Nanobody mutations at the surface of a Kutzneria deaminase

The target is a nucleic acid/nucleotide deaminase of a polymorphic toxin system from Kutzneria, possibly a single domain of it: MSTSEPSRPPWARDAVWAAEVGKEIDPATTDPRTHVTTGIVFDDDGFRFDELVISGEHSEWFVKADAYLREHLTSPAVRKPRLTAVPVASHVEVQLAMLMREFNIKHLTVVINHDSICSGFLSCPRAVAAILPRGSALTVWTRGAGLPSVLEGRRR

The starting binder is a nanobody: EVQLVESGGGLVQPGGSLRLSCTASGMDSKSPSMGWYRQAPGNQRELAATINNVGITKYADSVKGRFTISRDKNTVYLQMNSLKPEDTAVYYCHLHIRRLVTPDIDYWGQGTQVTVSS

Predicted complex (target, then binder):
């Protein structure tokens, strides 16, 4: 995959490919109380990164994303008294967005073992849009999806 | 500990063929790229062929059409046909692990000599 064309290889747009990749992430969905979201990350040349990205509050990317979102978002949920962490900052999608921003990565693809992209008042799409600059995007395959979700940056 | 065990080198006449193999063991990585680099005396080590974790191959122009890289799990093969004296070199197995937040990791075999001479 040289230079003239896509930010993603054609094979990474295929739900069959995504489902096969997803089999490597053992779903802890049988006990939702202990379930953590895990992601397998690919670059645009089809190289799979060795590290899994795991949801939670222990990574430096959570810390950076939490700090950024608290400073730059004014939603009532983020500004509540006693709010010590922005919940969405712990999610795989948001941690990856923060990493992509720090290293000026324009695009990554991630396959996660969760059925959906997080939603609510401060959703993963909204948080990613706030973190990533315009022209950057994160492509997310959720478990069982027939199409990926593309989370585009909107930060100036 | 990661170990790369190479085999298949030797002496062959011009126009002949050799098949190199390299088996990787002891690694935790699920997704290495593997390949072969070569180094002739007095030269820098150069790429011969690689195959990544999804089967995409890359070849040096000097070997394209004559060499074929293939992979079966943790073993990589290099089929070398129509060998020329210019192919004489030590061939090193190479394993590459793409990392997201820390530097990539590279492992090298000890090398196997390929000599093409009448």
């Amino acid at each position: 995959m040289s230079t003239s064309e896509p930010s993603r290889p054609p094979w990474a747009r295929d739900a069959v490919w995504a489902a096969e990749v997803g089999k490597e992430i053992d779903p802890a969905t049988t006990d939702p109380r202990t379930h953590v979201t895990t992601g397998i990350v690919f670059d645009d040349d089809g190289f799979r990164f060795d590290e899994l990205v795991i949801s939670g509050e222990h990574s430096e990317w959570f810390v950076k994303a939490d700090a950024y979102l608290r400073e730059h978002l004014t939603s009532p949920a983020v500004r509540k008294p006693r709010l010590t962490a922005v919940p969405v900052a712990s999610h795989v999608e948001v941690q990856l967005a923060m990493l992509m921003r720090e290293f000026n990565i324009k695009h990554l693809t991630v396959v996660i073992n969760h059925d959906s992209i997080c939603s609510g008042f401060l959703s993963c799409p909204r948080a990613v849009a706030a973190i990533l600059p315009r022209g950057s995007a994160l492509t997310v395959w959720t478990r069982g999806a027939g199409l990926p979700s593309v989370l585009e940056g909107r930060r100036r | 500990e990661v170990q790369l065990v190479e085999s298949g080198g030797g002496l062959v006449q011009p126009g002949g063929s050799l098949r190199l193999s390299c088996t990787a063991s002891g690694m935790d990585s699920k997704s290495p790229s593997m390949g072969w680099y070569r180094q002739a005396p007095g030269n820098q080590r150069e790429l011969a062929a690689t195959i990544n974790n999804v089967g995409i191959t890359k070849y040096a122009d000097s070997v394209k059409g004559r060499f074929t890289i293939s992979r079966d799990k943790n073993t990589v093969y290099l089929q070398m046909n129509s060998l020329k004296p210019e192919d004489t070199a030590v061939y090193y197995c190479h394993l590459h692990i793409r990392r997201l937040v820390t530097p990539d990791i590279d492992y090298w075999g000890q090398g196997t000599q390929v000599t093409v001479s009448s």

The site centers on a target loop where acidic Asp43, Asp45, Asp50 and Glu51 mingle with Gly46, Phe47, Arg48 and Phe49. Nearby strands supply Val41 and Phe42, and helices supply Trp11, Trp17, Val21, Glu24, Trp61 and Leu99. The nanobody meets this surface with its three binding loops, CDR1, CDR2 and CDR3. Residues are numbered sequentially along each chain, not by an antibody convention.

All structures and binding outcomes here are computed predictions, not measurements. Each mutant is made from, and compared with, the best design so far, initially the starting nanobody.

1. What does T102Y do in CDR3, where Thr102 only grazes target Glu51? The mutant ranks about the same and is not kept. Tyrosine also just brushes Glu51, so its ring seems to add little. Elsewhere, binder Lys30 loses contact with target Arg48, and binder Arg99 loses its contact with Asp50 and its salt bridge to Glu51.

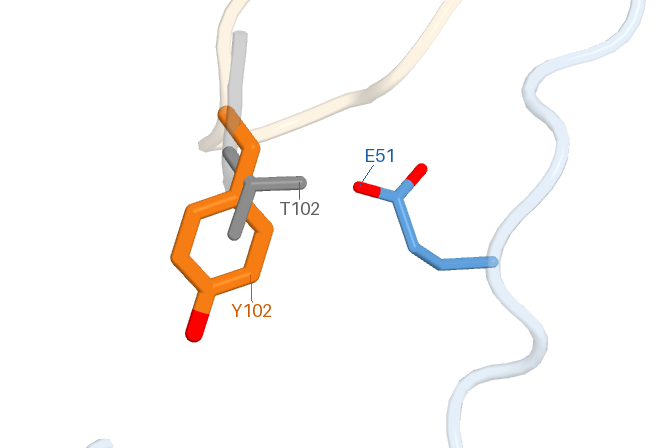
T102Y beside target Glu51, with the old side chain gray, the new one orange and target residues blue, as in all the close-ups. These views use one predicted model apiece and draw its polar contacts as dashes; a bond that most other predictions lack is treated as absent in the text.

2. CDR3's Leu100 nestles against target Phe49, Glu51 and Leu99, and its backbone hydrogen-bonds to Glu51. How does L100E fare? Predicted binding is far weaker, and leucine stays. The mutant cannot be placed reliably on the target. A likely reason is that glutamate brings a negative charge into a greasy patch bordered by acidic residues.

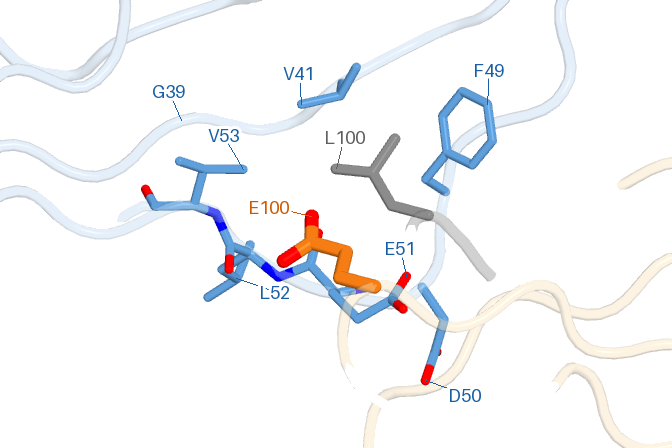
L100E laid onto the earlier design's pose, near target Phe49, Asp50 and Glu51.

3. What about L100T, which offers target Phe49 and Leu99 a smaller, uncharged side chain in place of leucine? It ranks worse and is dropped. Its binding position is uncertain, but threonine is shorter and partly polar, so it probably covers the hydrophobic patch less well.

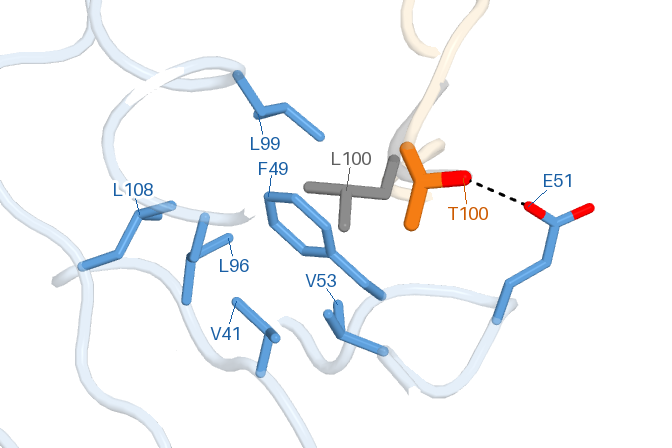
L100T with target Val41, Phe49, Glu51 and Leu99.

4. L100Y puts an aromatic ring where leucine meets target Phe49, Glu51 and Leu99. What follows? The mutation is predicted to be severely damaging and is discarded. No dependable arrangement of the complex emerges. Shape may matter as well as greasiness, since a broad, rigid ring tipped with a hydroxyl fills space quite differently from leucine.

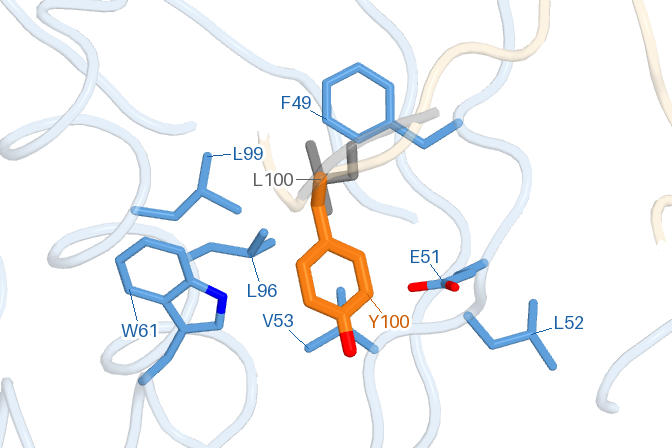
L100Y among target Phe49, Glu51, Trp61 and Leu99.

5. In CDR1, Ser33 rests against target Phe47. In CDR3, Arg98 forms a salt bridge with target Asp43, lies along Phe47 and Phe49, and shares a backbone-to-backbone hydrogen bond with Asp50. What is the effect of S33A/R98K? The pair is predicted to be tolerated, with no gain, and is not adopted. Alanine still touches Phe47, and lysine preserves arginine's interactions while also leaning on Asp43. Either long, positive side chain apparently suits this spot.

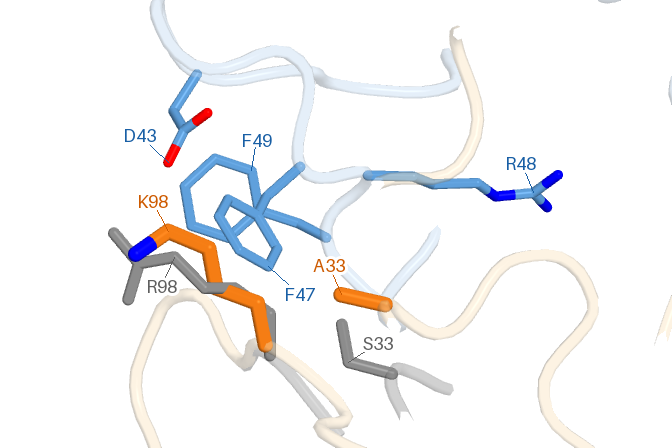
S33A/R98K with target Asp43, Phe47, Arg48 and Phe49.

6. How does L100S, a small polar replacement for the leucine against target Phe49 and Leu99, compare? It is predicted to destabilize the complex greatly, so leucine remains. The model settles on no trustworthy binding position. Serine offers even less nonpolar surface than threonine, which may explain its larger penalty.

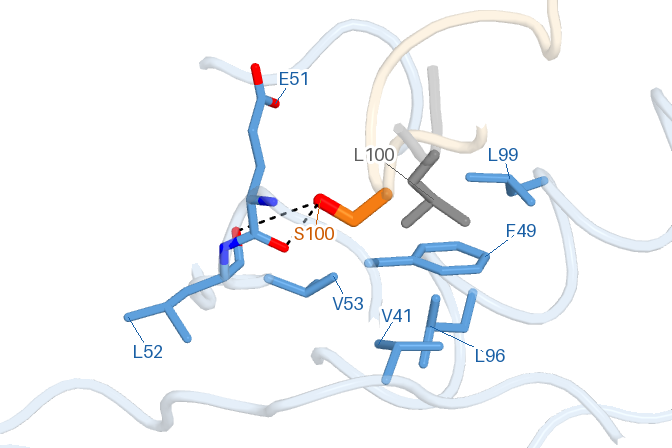
L100S near target Val41, Phe49, Glu51 and Leu99.

7. Ile56 in CDR2 lightly brushes target Trp11 and Asp45, while binder Arg98 bridges to Asp43 and lies against Phe47 and Phe49. What happens with I56R/R98I? Predicted binding is weaker, and neither mutation is retained. The new contacts are unclear. Isoleucine cannot form the salt bridge to Asp43, a plausible cost, but I56R may contribute too.

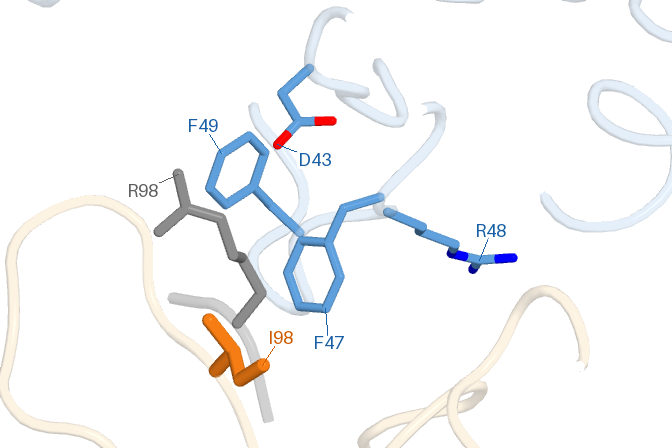
R98I with target Asp43, Phe47, Arg48 and Phe49.

8. Suppose the mutant is S33D/I56R, changing the serine against target Phe47 and the isoleucine near Trp11 and Asp45. Where does it rank? It ranks worse and is set aside, with no reliable structure to inspect. Aspartate may be a poor neighbor for a phenyl ring in an acidic loop. However, I56R appears in both this mutant and the previous one, so the blame cannot be assigned.

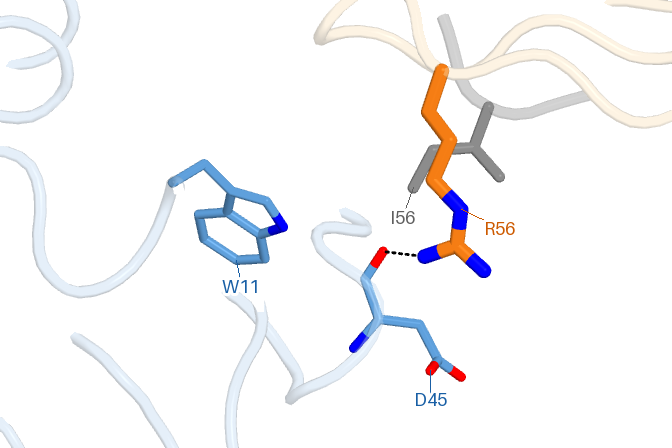
I56R beside target Trp11 and Asp45.

9. Asn52 in CDR2 sits against target Phe47. What does N52T bring? The mutation is predicted to be advantageous, and this mutant becomes the best design so far. Threonine touches both Gly46 and Phe47, while binder Val54 gains contact with target Phe42 and binder His96 with Phe47. The compact, methyl-bearing side chain probably lets the nanobody settle closer around the loop.

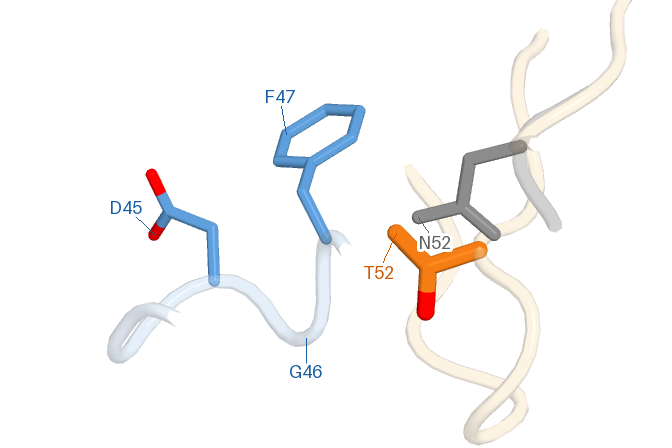
N52T next to target Asp45, Gly46 and Phe47.

10. In CDR3, Ile97 touches target Asp50, and Arg99 contacts Asp50 and forms a salt bridge with Glu51. How does I97P/R99E turn out? It ranks far worse and is abandoned. The complex cannot be modelled with confidence. Glutamate would face two like charges, and proline could distort the neighboring backbone that hydrogen-bonds to the target. Either or both could be responsible.

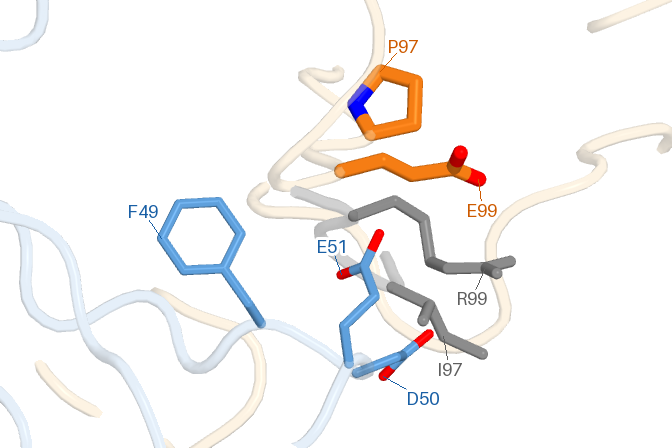
I97P/R99E with target Phe49, Asp50 and Glu51.

11. CDR2's Val54 now touches target Trp11, Trp17, Phe42 and Gly46, and CDR3's His96 touches Phe47. What comes of V54F/H96I? Predicted binding is stronger, and both mutations are carried forward. Phe54 keeps the Phe42 contact and trades the others for Val21 and Glu24, while Ile96 stays against Phe47. Binder Lys58 gains a salt bridge with target Asp45, and binder Arg99 loses its close fit against Asp50. A ring reaching the helix and a greasier neighbor for Phe47 could each help, but their effects are not separated.

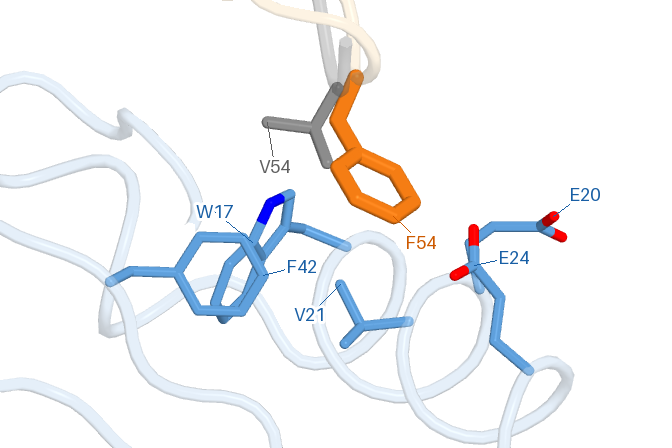
V54F with target Trp17, Glu20, Val21, Glu24 and Phe42, the old binder laid onto the new pose.

12. What is the result of R98V alone, replacing the arginine that pairs with target Asp43 and lies along Phe47 and Phe49? Predicted binding is much weaker, so arginine stays. Valine still touches both rings and keeps the backbone hydrogen bond to Asp50, but the salt bridge is gone, and binder Thr52 loses contact with Phe47. Together with the lysine and isoleucine mutants, this suggests that position 98 needs a positive charge that reaches Asp43.

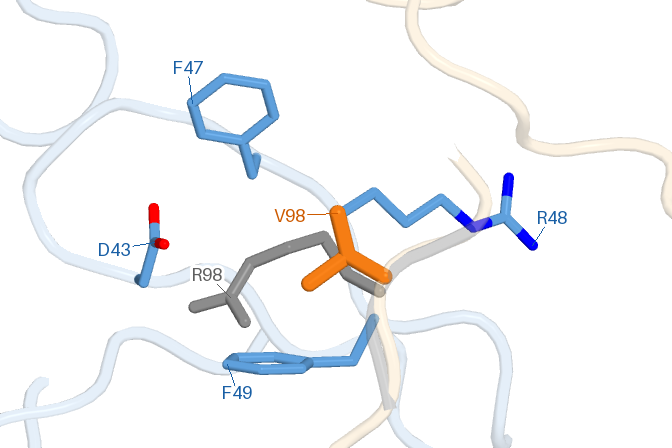
R98V with target Asp43, Phe47, Arg48 and Phe49.

13. Binder Ser33 lies against target Phe47, and Asn53 in CDR2 only skims target Glu24 and Arg48. How does S33G/N53S perform? It ranks better and takes over as the best design so far. Gly33 has just a faint contact with Phe47, and Ser53 has no lasting contact with the target. The contacts do not explain the gain, though smaller residues might ease crowding.

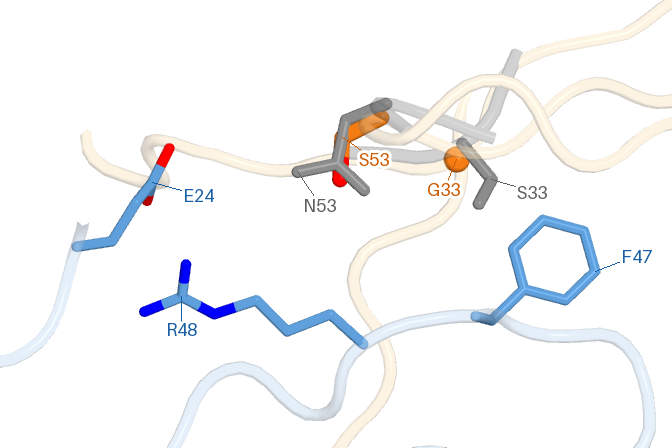
S33G/N53S near target Glu24, Phe47 and Arg48.

14. Binder Thr52 touches target Gly46 and Phe47, while binder Leu100 now meets Val41 as well as Phe49, Glu51 and Leu99. What does T52V/L100E do? The pair is predicted to destabilize the complex severely and is not kept. Its placement on the target is uncertain. L100E already carries a large penalty alone and probably accounts for this one, leaving the effect of T52V unknown.

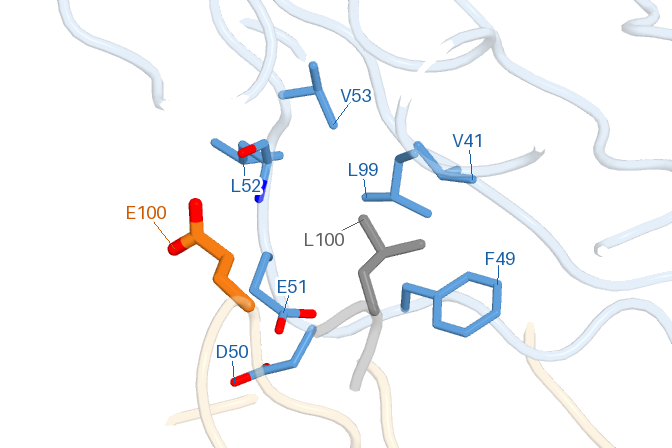
L100E laid onto the earlier design's pose, near target Val41, Phe49, Glu51 and Leu99.

15. Ser29 in CDR1 hydrogen-bonds to target Asp50. What changes with S29F? The ranking hardly moves, and serine is retained. Phenylalanine gives up the hydrogen bond and finds no steady partner, which suggests that this bond contributes little.

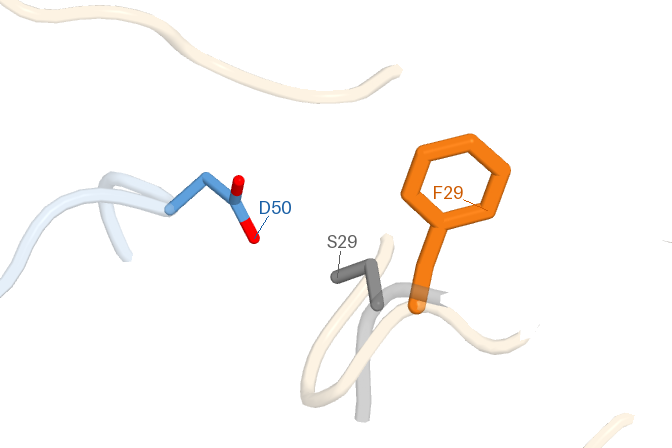
S29F beside target Asp50.

16. How does T102L affect the design, given the light contact between binder Thr102 and target Glu51? Predicted binding is essentially unchanged, and the mutation is left out. Leucine makes no persistent target contact. Binder Arg99 loses its contact with Glu51 and the salt bridge it now makes with Asp50, apparently at little cost.

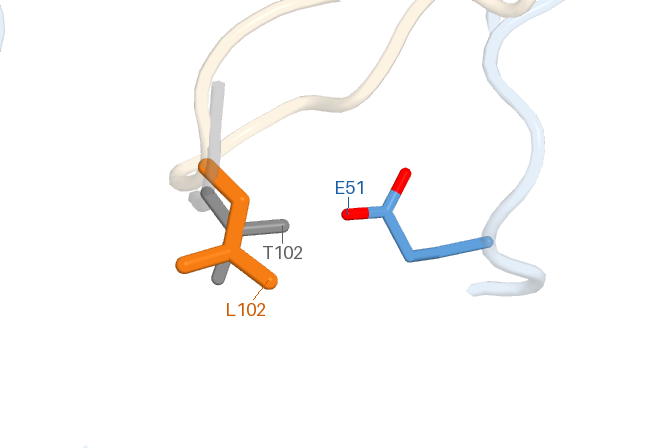
T102L near target Glu51.

17. CDR1's Pro32 has no regular target contact, whereas CDR2's Lys58 forms a salt bridge with target Asp45. What about P32Y/K58N? The mutant ranks level with the best design so far and does not replace it. Tyr32 also stays clear of the target. Asn58 hydrogen-bonds to the backbone of Asp45, perhaps compensating for the lost charge pair, and binder Arg99 switches its salt bridge from Asp50 to Glu51.

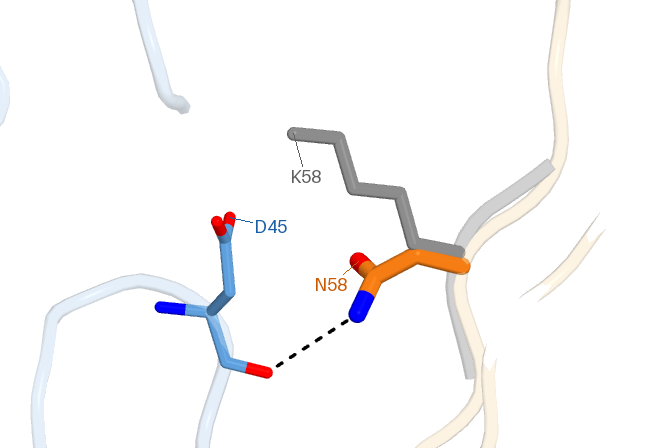
K58N beside target Asp45.

18. Asp28 in CDR1 has no stable target contact, and binder Thr102 just reaches target Glu51. What is the outcome of D28T/T102L? The pair is predicted to be tolerated without benefit and is not taken up. Neither new residue engages the target consistently, and binder Arg99 again loses its salt bridge to Asp50. Both positions seem peripheral.

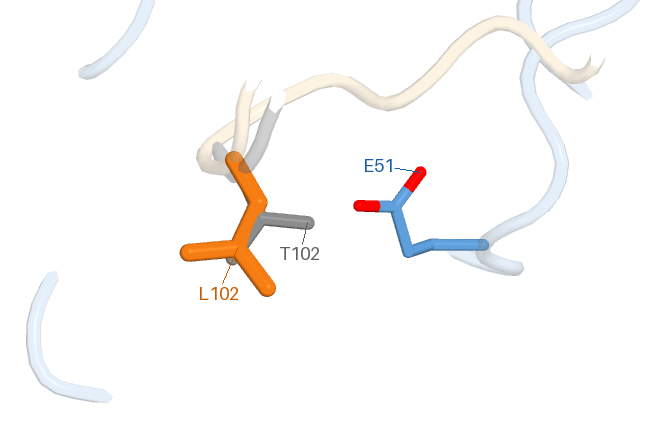
T102L with target Glu51.

The best design overall comes from mutant 13, carries S33G/N52T/N53S/V54F/H96I and ranks far better than the starting nanobody: EVQLVESGGGLVQPGGSLRLSCTASGMDSKSPGMGWYRQAPGNQRELAATITSFGITKYADSVKGRFTISRDKNTVYLQMNSLKPEDTAVYYCHLIIRRLVTPDIDYWGQGTQVTVSS

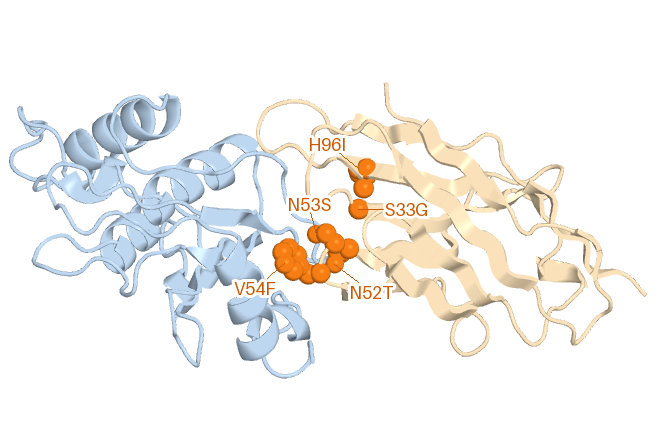
The whole final complex, with the target pale blue, the binder pale orange and side chains that differ from the start as orange spheres.

What does this target want from a binder? The predictions favor a CDR3 that runs along the target loop, making backbone hydrogen bonds to Asp50 and Glu51, with two key side chains. Position 98 needs a long, positive residue, arginine or apparently lysine, to cross Phe47 and Phe49 and reach Asp43. Position 100 favors leucine against target Val41, Phe49 and Leu99, with neighboring binder Val101 covering target Trp61 and Leu99.

Around target Phe47, the predictions favor compact, uncharged residues. Binder Thr52 is the only gain traced to a single mutation, and Thr50 and Ile96 also touch that ring in the confidently modelled final complex. Binder Phe54, lying against target Val21, Glu24 and Phe42, is favored together with Ile96, and small Gly33 and Ser53 are likewise favored as a pair. Binder Arg99 suits the acidic Asp50 and Glu51, although no particular salt bridge from it appears essential. Positions 28, 29, 32, 58 and 102 accept the substitutions tried without predicted gain.

The predictions argue most clearly against a short, uncharged residue at position 98 and against glutamate, serine, threonine or tyrosine at position 100. Acidic residues at 33 or 99, proline at 97 and arginine at 56 also call for caution, though each is tested only alongside another mutation.